User: My target is a nuclear transport factor 2 family protein from Bacteroidota.

Target sequence: METTKTTESIAELTRKGTCIEFFSAYQDLDTERMINLATPEATVSFQPLGEGGKGLFREFGKAVWGLLMDCFPDIDNTVDSMYSEDDTVTCKVAIFGTQEKEFMGLPSKGLKFNSDHIFVFRFDENDKITDVSINWNHENFVAQLTGA

Starting 74-residue minibinder: ETELERVKKRNQEEARRKLDYQLESRLESQKDKYSEEQLERYRKKAEEKIEKLVEDADKGYPVSLNLRGVLLEN

This is the structural model for those sequences.
């Protein structure tokens, strides 16, 4: 019997690699590379924003990430863990930046944020992203940017 | 090369590129706070961590793609 090293399938490795590319593209401020990893019908959910935080990955997701990049031009991320199960990869990611423009009703005070996020990527049989669910502590995010 | 090896190589290359970016960004952001000698010591320590993290990407488990714990002093 083989020792219990985790043996990852080609699909699992490909999906993890896709997640690495997603966050690398985000770091590069390259929304086209981000959306090109997904199917045209892929969806995104920014969970703390409720129903208003849901939409098409290639349209709504691109718009949200583009706005973040515009308002936080030094925005960057670190991937703290990745876990593959079934058709998903769950990523714990720190996202951080300095606010230089008003963002979604929050005036810029030039403050920094660093917010832990959980990204759950779902994939089809071709290892393309079909859905991303994103969660973070929104109250904490707002508090950091307002000085509270 | 096998498909498995190709996927592992792709992951390793992307992990290295992401980490190299973080290193250069950190060095630039700290250049006015630290001497060139301090920054070079940091670079060397960071590069050692990058090699280990890239190996993890090759094994399919990037444990972490960040340079936390690499200190800018000593």
């Amino acid at each position: 019997m083989e020792t219990t090293k985790t043996t990852e399938s080609i699909a699992e490795l490909t999906r993890k690699g896709t997640c690495i590319e997603f966050f690398s593209a985000y770091q590069d401020l390259d929304t086209e590379r981000m959306i090109n990893l997904a199917t045209p019908e892929a969806t995104v959910s920014f969970q703390p924003l409720g129903e208003g935080g849901k939409g098409l990955f290639r349209e709504f997701g691109k718009a949200v990430w583009g706005l973040l990049m515009d308002c936080f031009p030094d925005i960057d991320n670190t991937v703290d863990s990745m876990y593959s199960e079934d058709d998903t990869v769950t990523c714990k990611v720190a996202i951080f930046g300095t606010q230089e423009k008003e963002f979604m009703g929050l005036p810029s005070k030039g403050l920094k944020f660093n917010s832990d996020h959980i990204f759950v990527f779902r994939f089809d049989e071709n290892d393309k992203i079909t859905d991303v669910s994103i969660n973070w502590n929104h109250e904490n995010f707002v508090a950091q940017l307002t000085g509270a | 090369e096998t498909e498995l090896e190709r996927v592992k190589k792709r992951n390793q290359e992307e992990a290295r590129r992401k980490l190299d970016y973080q290193l250069e960004s950190r060095l630039e952001s700290q250049k006015d706070k630290y001497s060139e000698e301090q920054l070079e010591r940091y670079r060397k320590k960071a590069e050692e961590k990058i090699e280990k993290l890239v190996e993890d990407a090759d094994k399919g488990y990037p444990v972490s793609l960040n340079l936390r714990g690499v200190l800018l002093e000593n």

What is the site like?

Advisor: The binder's first helix lies along a target helix bearing I10, L13 and I20, while a binder loop meets the target strand around T78 to M82. Acidic target residues, including D28 and D80, border this partly hydrophobic surface. Every structure and effect on binding here is computed, not measured.

User: What does the binder swap Q22A do?

Advisor: Binder Q22, in the first helix, rests against target T78. The variant scores below the start. It has no reliable pose, but alanine is probably too short to keep that contact.

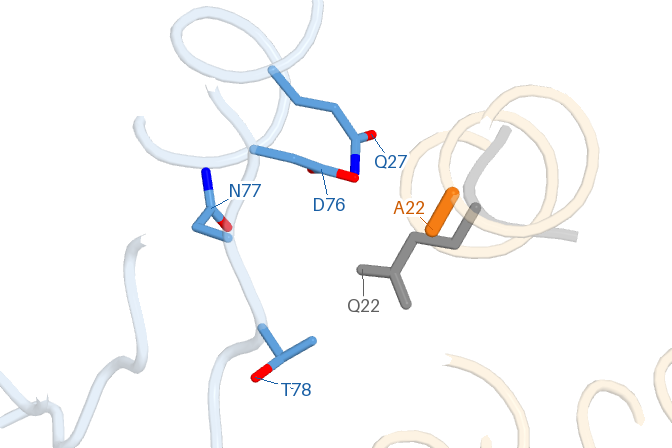
Q22A near target N77 and T78, with the old side chain gray, the new one orange and target residues blue. Here and below, any dashes link polar atoms that lie close in one sampled model; the text goes by what most predictions agree on, which may be fewer bonds.

User: And E3Y/R17Q/N66E?

Advisor: In the first helix, E3 touches target I10, and R17 bonds to target S24 and D28. Loop residue N66 touches target T78 and hydrogen-bonds to D80. The predicted loss is large. Removing a salt bridge and placing an acid beside target D80 could both contribute.

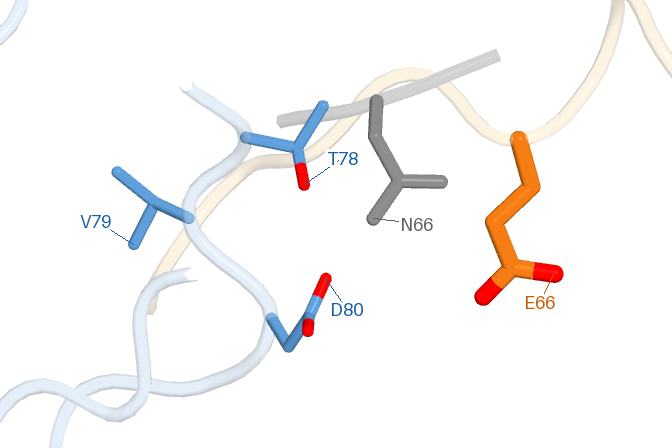
N66E, overlaid on the earlier pose, beside target T78 and D80.

User: What about N66H alone?

Advisor: This replaces the same partner of target T78 and D80, and the modelled interaction gets weaker. Placement is uncertain, but the ring may not reproduce asparagine's hydrogen bond.

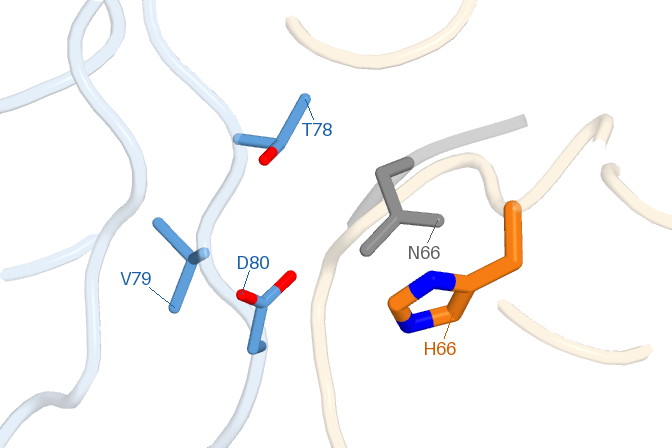
N66H, overlaid on the earlier pose, beside target T78 and D80.

User: How does K18Q/V63Y/N66K fare?

Advisor: Helix residue K18 lies against target F23 and V79 and hydrogen-bonds to N77. In the loop, V63 grazes target D80 and S81, and N66 bonds to target D80. The variant scores far below the start. With no dependable pose, disruption of both helix and loop is only an inference.

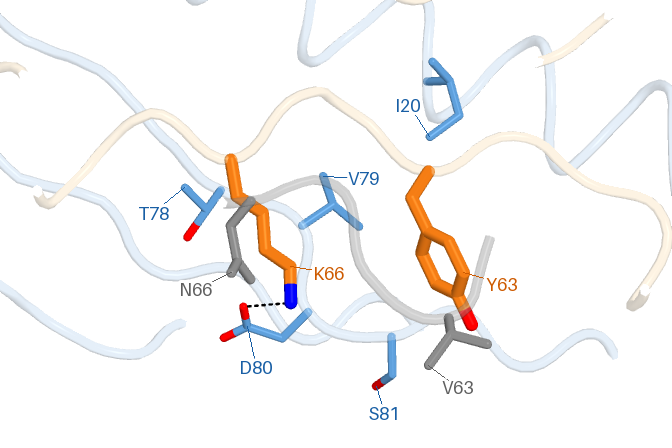
N66K and V63Y near target T78, D80 and S81.

User: What happens with V7I/K8F?

Advisor: Both helix residues contact target L13, and V7 also meets target T14. Predicted binding is much weaker. The new contacts are unresolved, though this patch may lack room for bulkier side chains.

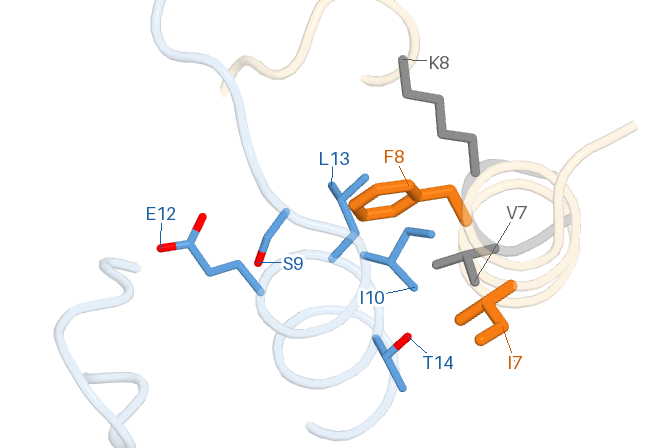
V7I/K8F, overlaid on the earlier pose, near target L13 and T14.

User: And E3L/L4I/E14Q?

Advisor: Binder E3 and L4 cover target I10, while E14 lies on target I20, near the like-charged E21. This brings a large predicted loss and no trustworthy pose. Neutralizing binder E14 should ease repulsion, so the contacts offer no clear explanation.

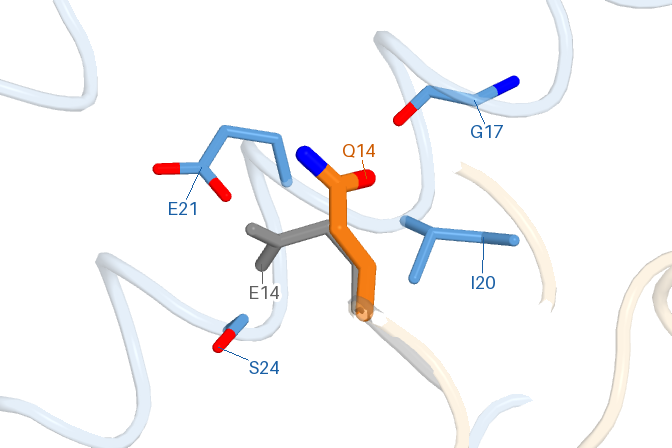
E14Q, overlaid on the earlier pose, near target I20 and E21.

User: What about R10N/A15F/G60A?

Advisor: Helix residues R10 and A15 skim the target helix, and loop residue G60 hydrogen-bonds through its backbone to target K16. The variant is predicted to bind far worse. Its placement is unclear; phenylalanine may crowd target I20, or alanine may restrict the loop.

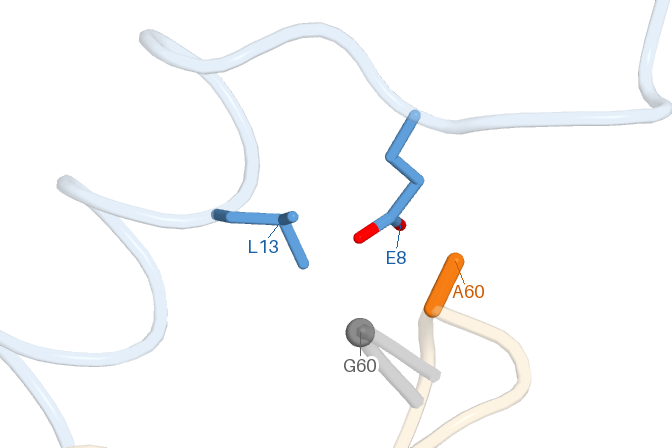
G60A near target E8 and L13.

User: How does Y21R/S25K/Y61G fare?

Advisor: On the helix, Y21 touches target Q27 and S25 has no lasting partner. Loop residue Y61 brushes target E8 and K16. The predicted gain is large, making this variant the incumbent, the design that subsequent swaps build on and are compared with.

Binder R21 keeps the Q27 contact and forms a salt bridge with target D28, K25 pairs with target D76, and the G61 backbone bonds to target K16. Binder E14 also gains target S24 and R33 as partners. Matching the acidic border plausibly helps, though no swap is isolated.

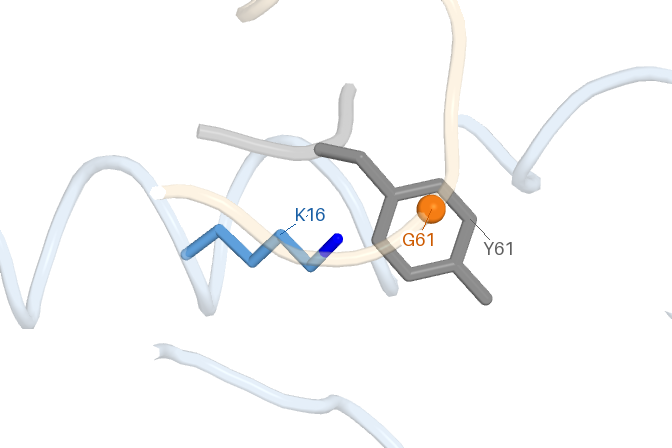
Y61G near target K16, with the old binder overlaid on the new pose.

User: What does L4E/V63A/R68Y do?

Advisor: Binder L4 touches target I10, V63 now sits against target K16 and M82, and R68 pairs with target D80. The variant scores far below the incumbent. No pose is reliable, but losing hydrophobic contacts along with a salt bridge is a likely cause.

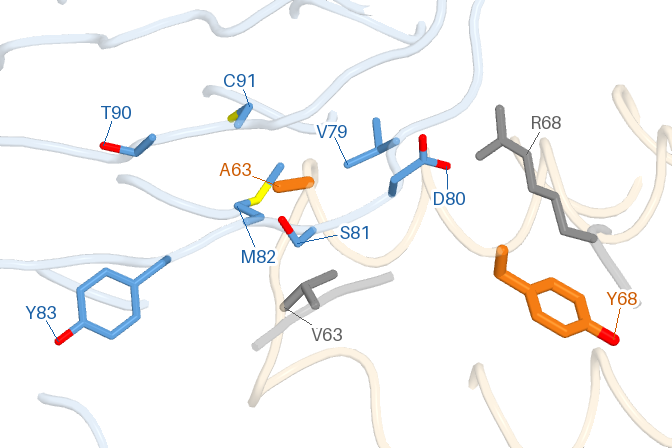
V63A and R68Y, overlaid on the earlier pose, near target D80 and M82.

User: And N11F/Q22W?

Advisor: These helix residues hydrogen-bond to the target backbone, at L13 and N77 respectively. The result is a predicted loss. Binder F11 spreads across target L13, K16, G17, I20 and M82, and W22 meets target T78, but binder E14 loses target I20 and S24. The added packing may not repay the lost hydrogen bonds.

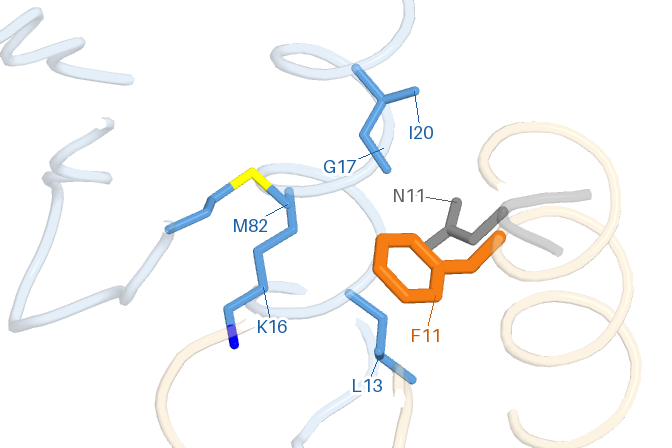
N11F among target L13, K16, I20 and M82.

User: What about K18R?

Advisor: Binder K18 now lies against target F23 and S24, still bonding to N77. Predicted binding is about the same, so lysine stays. Arginine hydrogen-bonds to target F23, S24, Q27 and N77, but binder R21 trades target D28 for D76, and binder E14 loses its salt bridge. These changes may cancel.

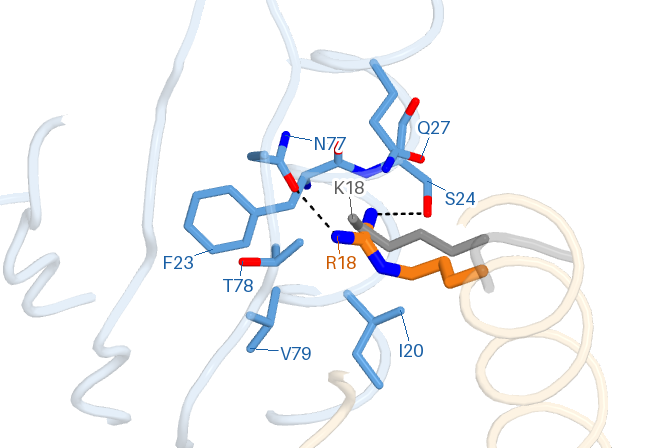
K18R near target F23, S24, Q27 and N77.

User: How does E14I/Q22W fare?

Advisor: Binder E14 touches target I20 and E21 and bonds to S24 and R33, while Q22 bonds to the backbone of target N77. The variant is predicted to bind more tightly and becomes the incumbent. Binder I14 rests on target I20 and E21, and W22 on target T78. Isoleucine may suit this spot by covering hydrophobic surface without bringing two acids together. Q22W also appears in a losing variant, so its own effect is unclear.

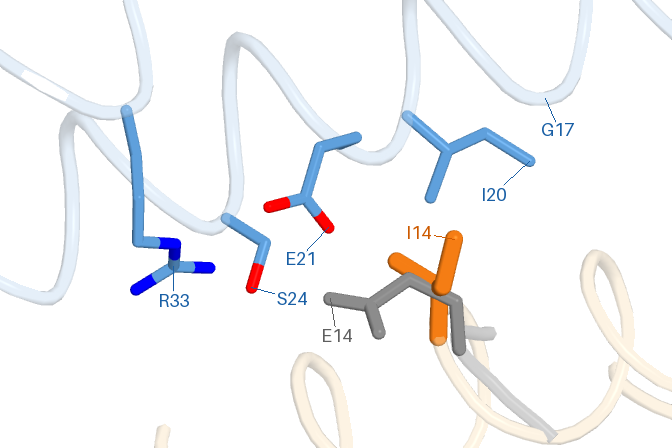
E14I near target I20, E21, S24 and R33.

User: And D58E/V63S/R68P?

Advisor: D58, in the binder's second helix, grazes target L13. Binder V63 contacts target K16 and M82, and R68 pairs with target D80. The modelled interaction gets weaker. Glutamate finds no steady partner, while serine and proline hardly reach the target. Losing the salt bridge, plus the packing and backbone bond at target M82, probably loosens the loop.

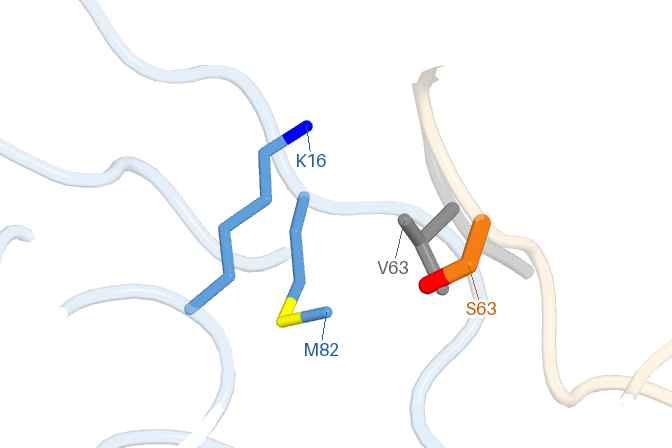
V63S near target K16 and M82.

User: What does D58V do?

Advisor: The aspartate has only that glancing contact with target L13. This variant scores above the incumbent and replaces it. Valine merely brushes target E8 and L13, so contacts explain little, although a nonpolar side chain may be a better neighbor for leucine.

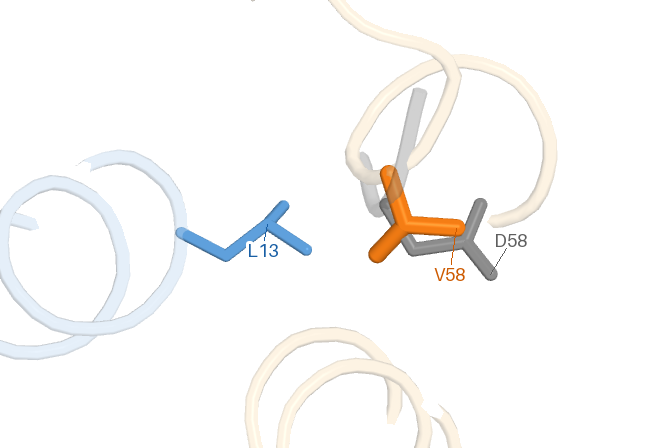
D58V near target L13.

User: What about R17L?

Advisor: In the incumbent, helix residue R17 has no persistent target contact. The prediction is essentially unchanged, and arginine stays. Leucine finds no partner either, which may explain the tie.

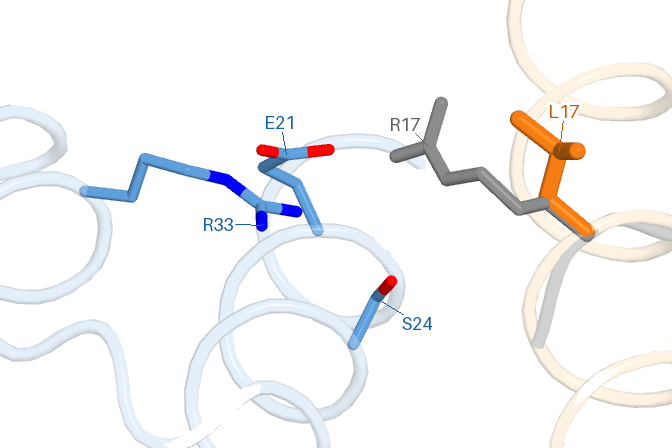
R17L near target E21, S24 and R33.

User: And N11R/R21P/S64Y?

Advisor: Binder N11 and loop residue S64 bond to the target backbone at L13 and D80 respectively, while R21 engages target Q27 and D28. The variant is predicted to bind much more weakly. No convincing pose emerges. Proline cannot form the salt bridge and may distort the helix, while the larger side chains may disrupt hydrogen bonds.

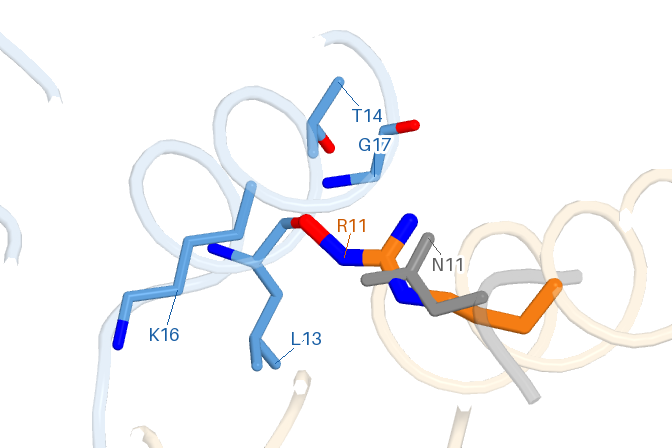
N11R near target L13, K16 and G17.

User: Which design ranks highest overall?

Advisor: The one carrying E14I/Y21R/Q22W/S25K/D58V/Y61G, which is predicted to bind far better than the start.

Its sequence: ETELERVKKRNQEIARRKLDRWLEKRLESQKDKYSEEQLERYRKKAEEKIEKLVEDAVKGGPVSLNLRGVLLEN

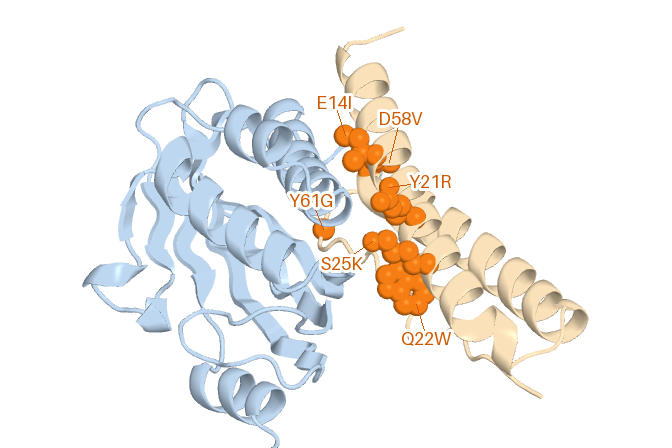
The final complex, with the target pale blue, the binder pale orange and side chains that differ from the start as orange spheres.

User: What does this target want from a binder?

Advisor: Along the first helix, the predictions favor modest hydrophobic side chains, with L4, V7 and I14 against target I10, L13 and I20. Binder N11 and K18 supply hydrogen bonds, W22 covers target T78, and the positive R21 and K25 meet target D28 and D76. In the second helix, valine is preferred to aspartate at 58.

In the loop, they favor glycines at 60 and 61, nonpolar V63 and L65 with backbone bonds to target M82 and V79, and S64, N66 and R68 as polar partners for target D80.

They disfavor alanine at 22 and histidine at 66. With less certainty, since these swaps come in groups, they also argue against added bulk at 7, 8 and 11, proline within the first helix, and giving up V63 or R68.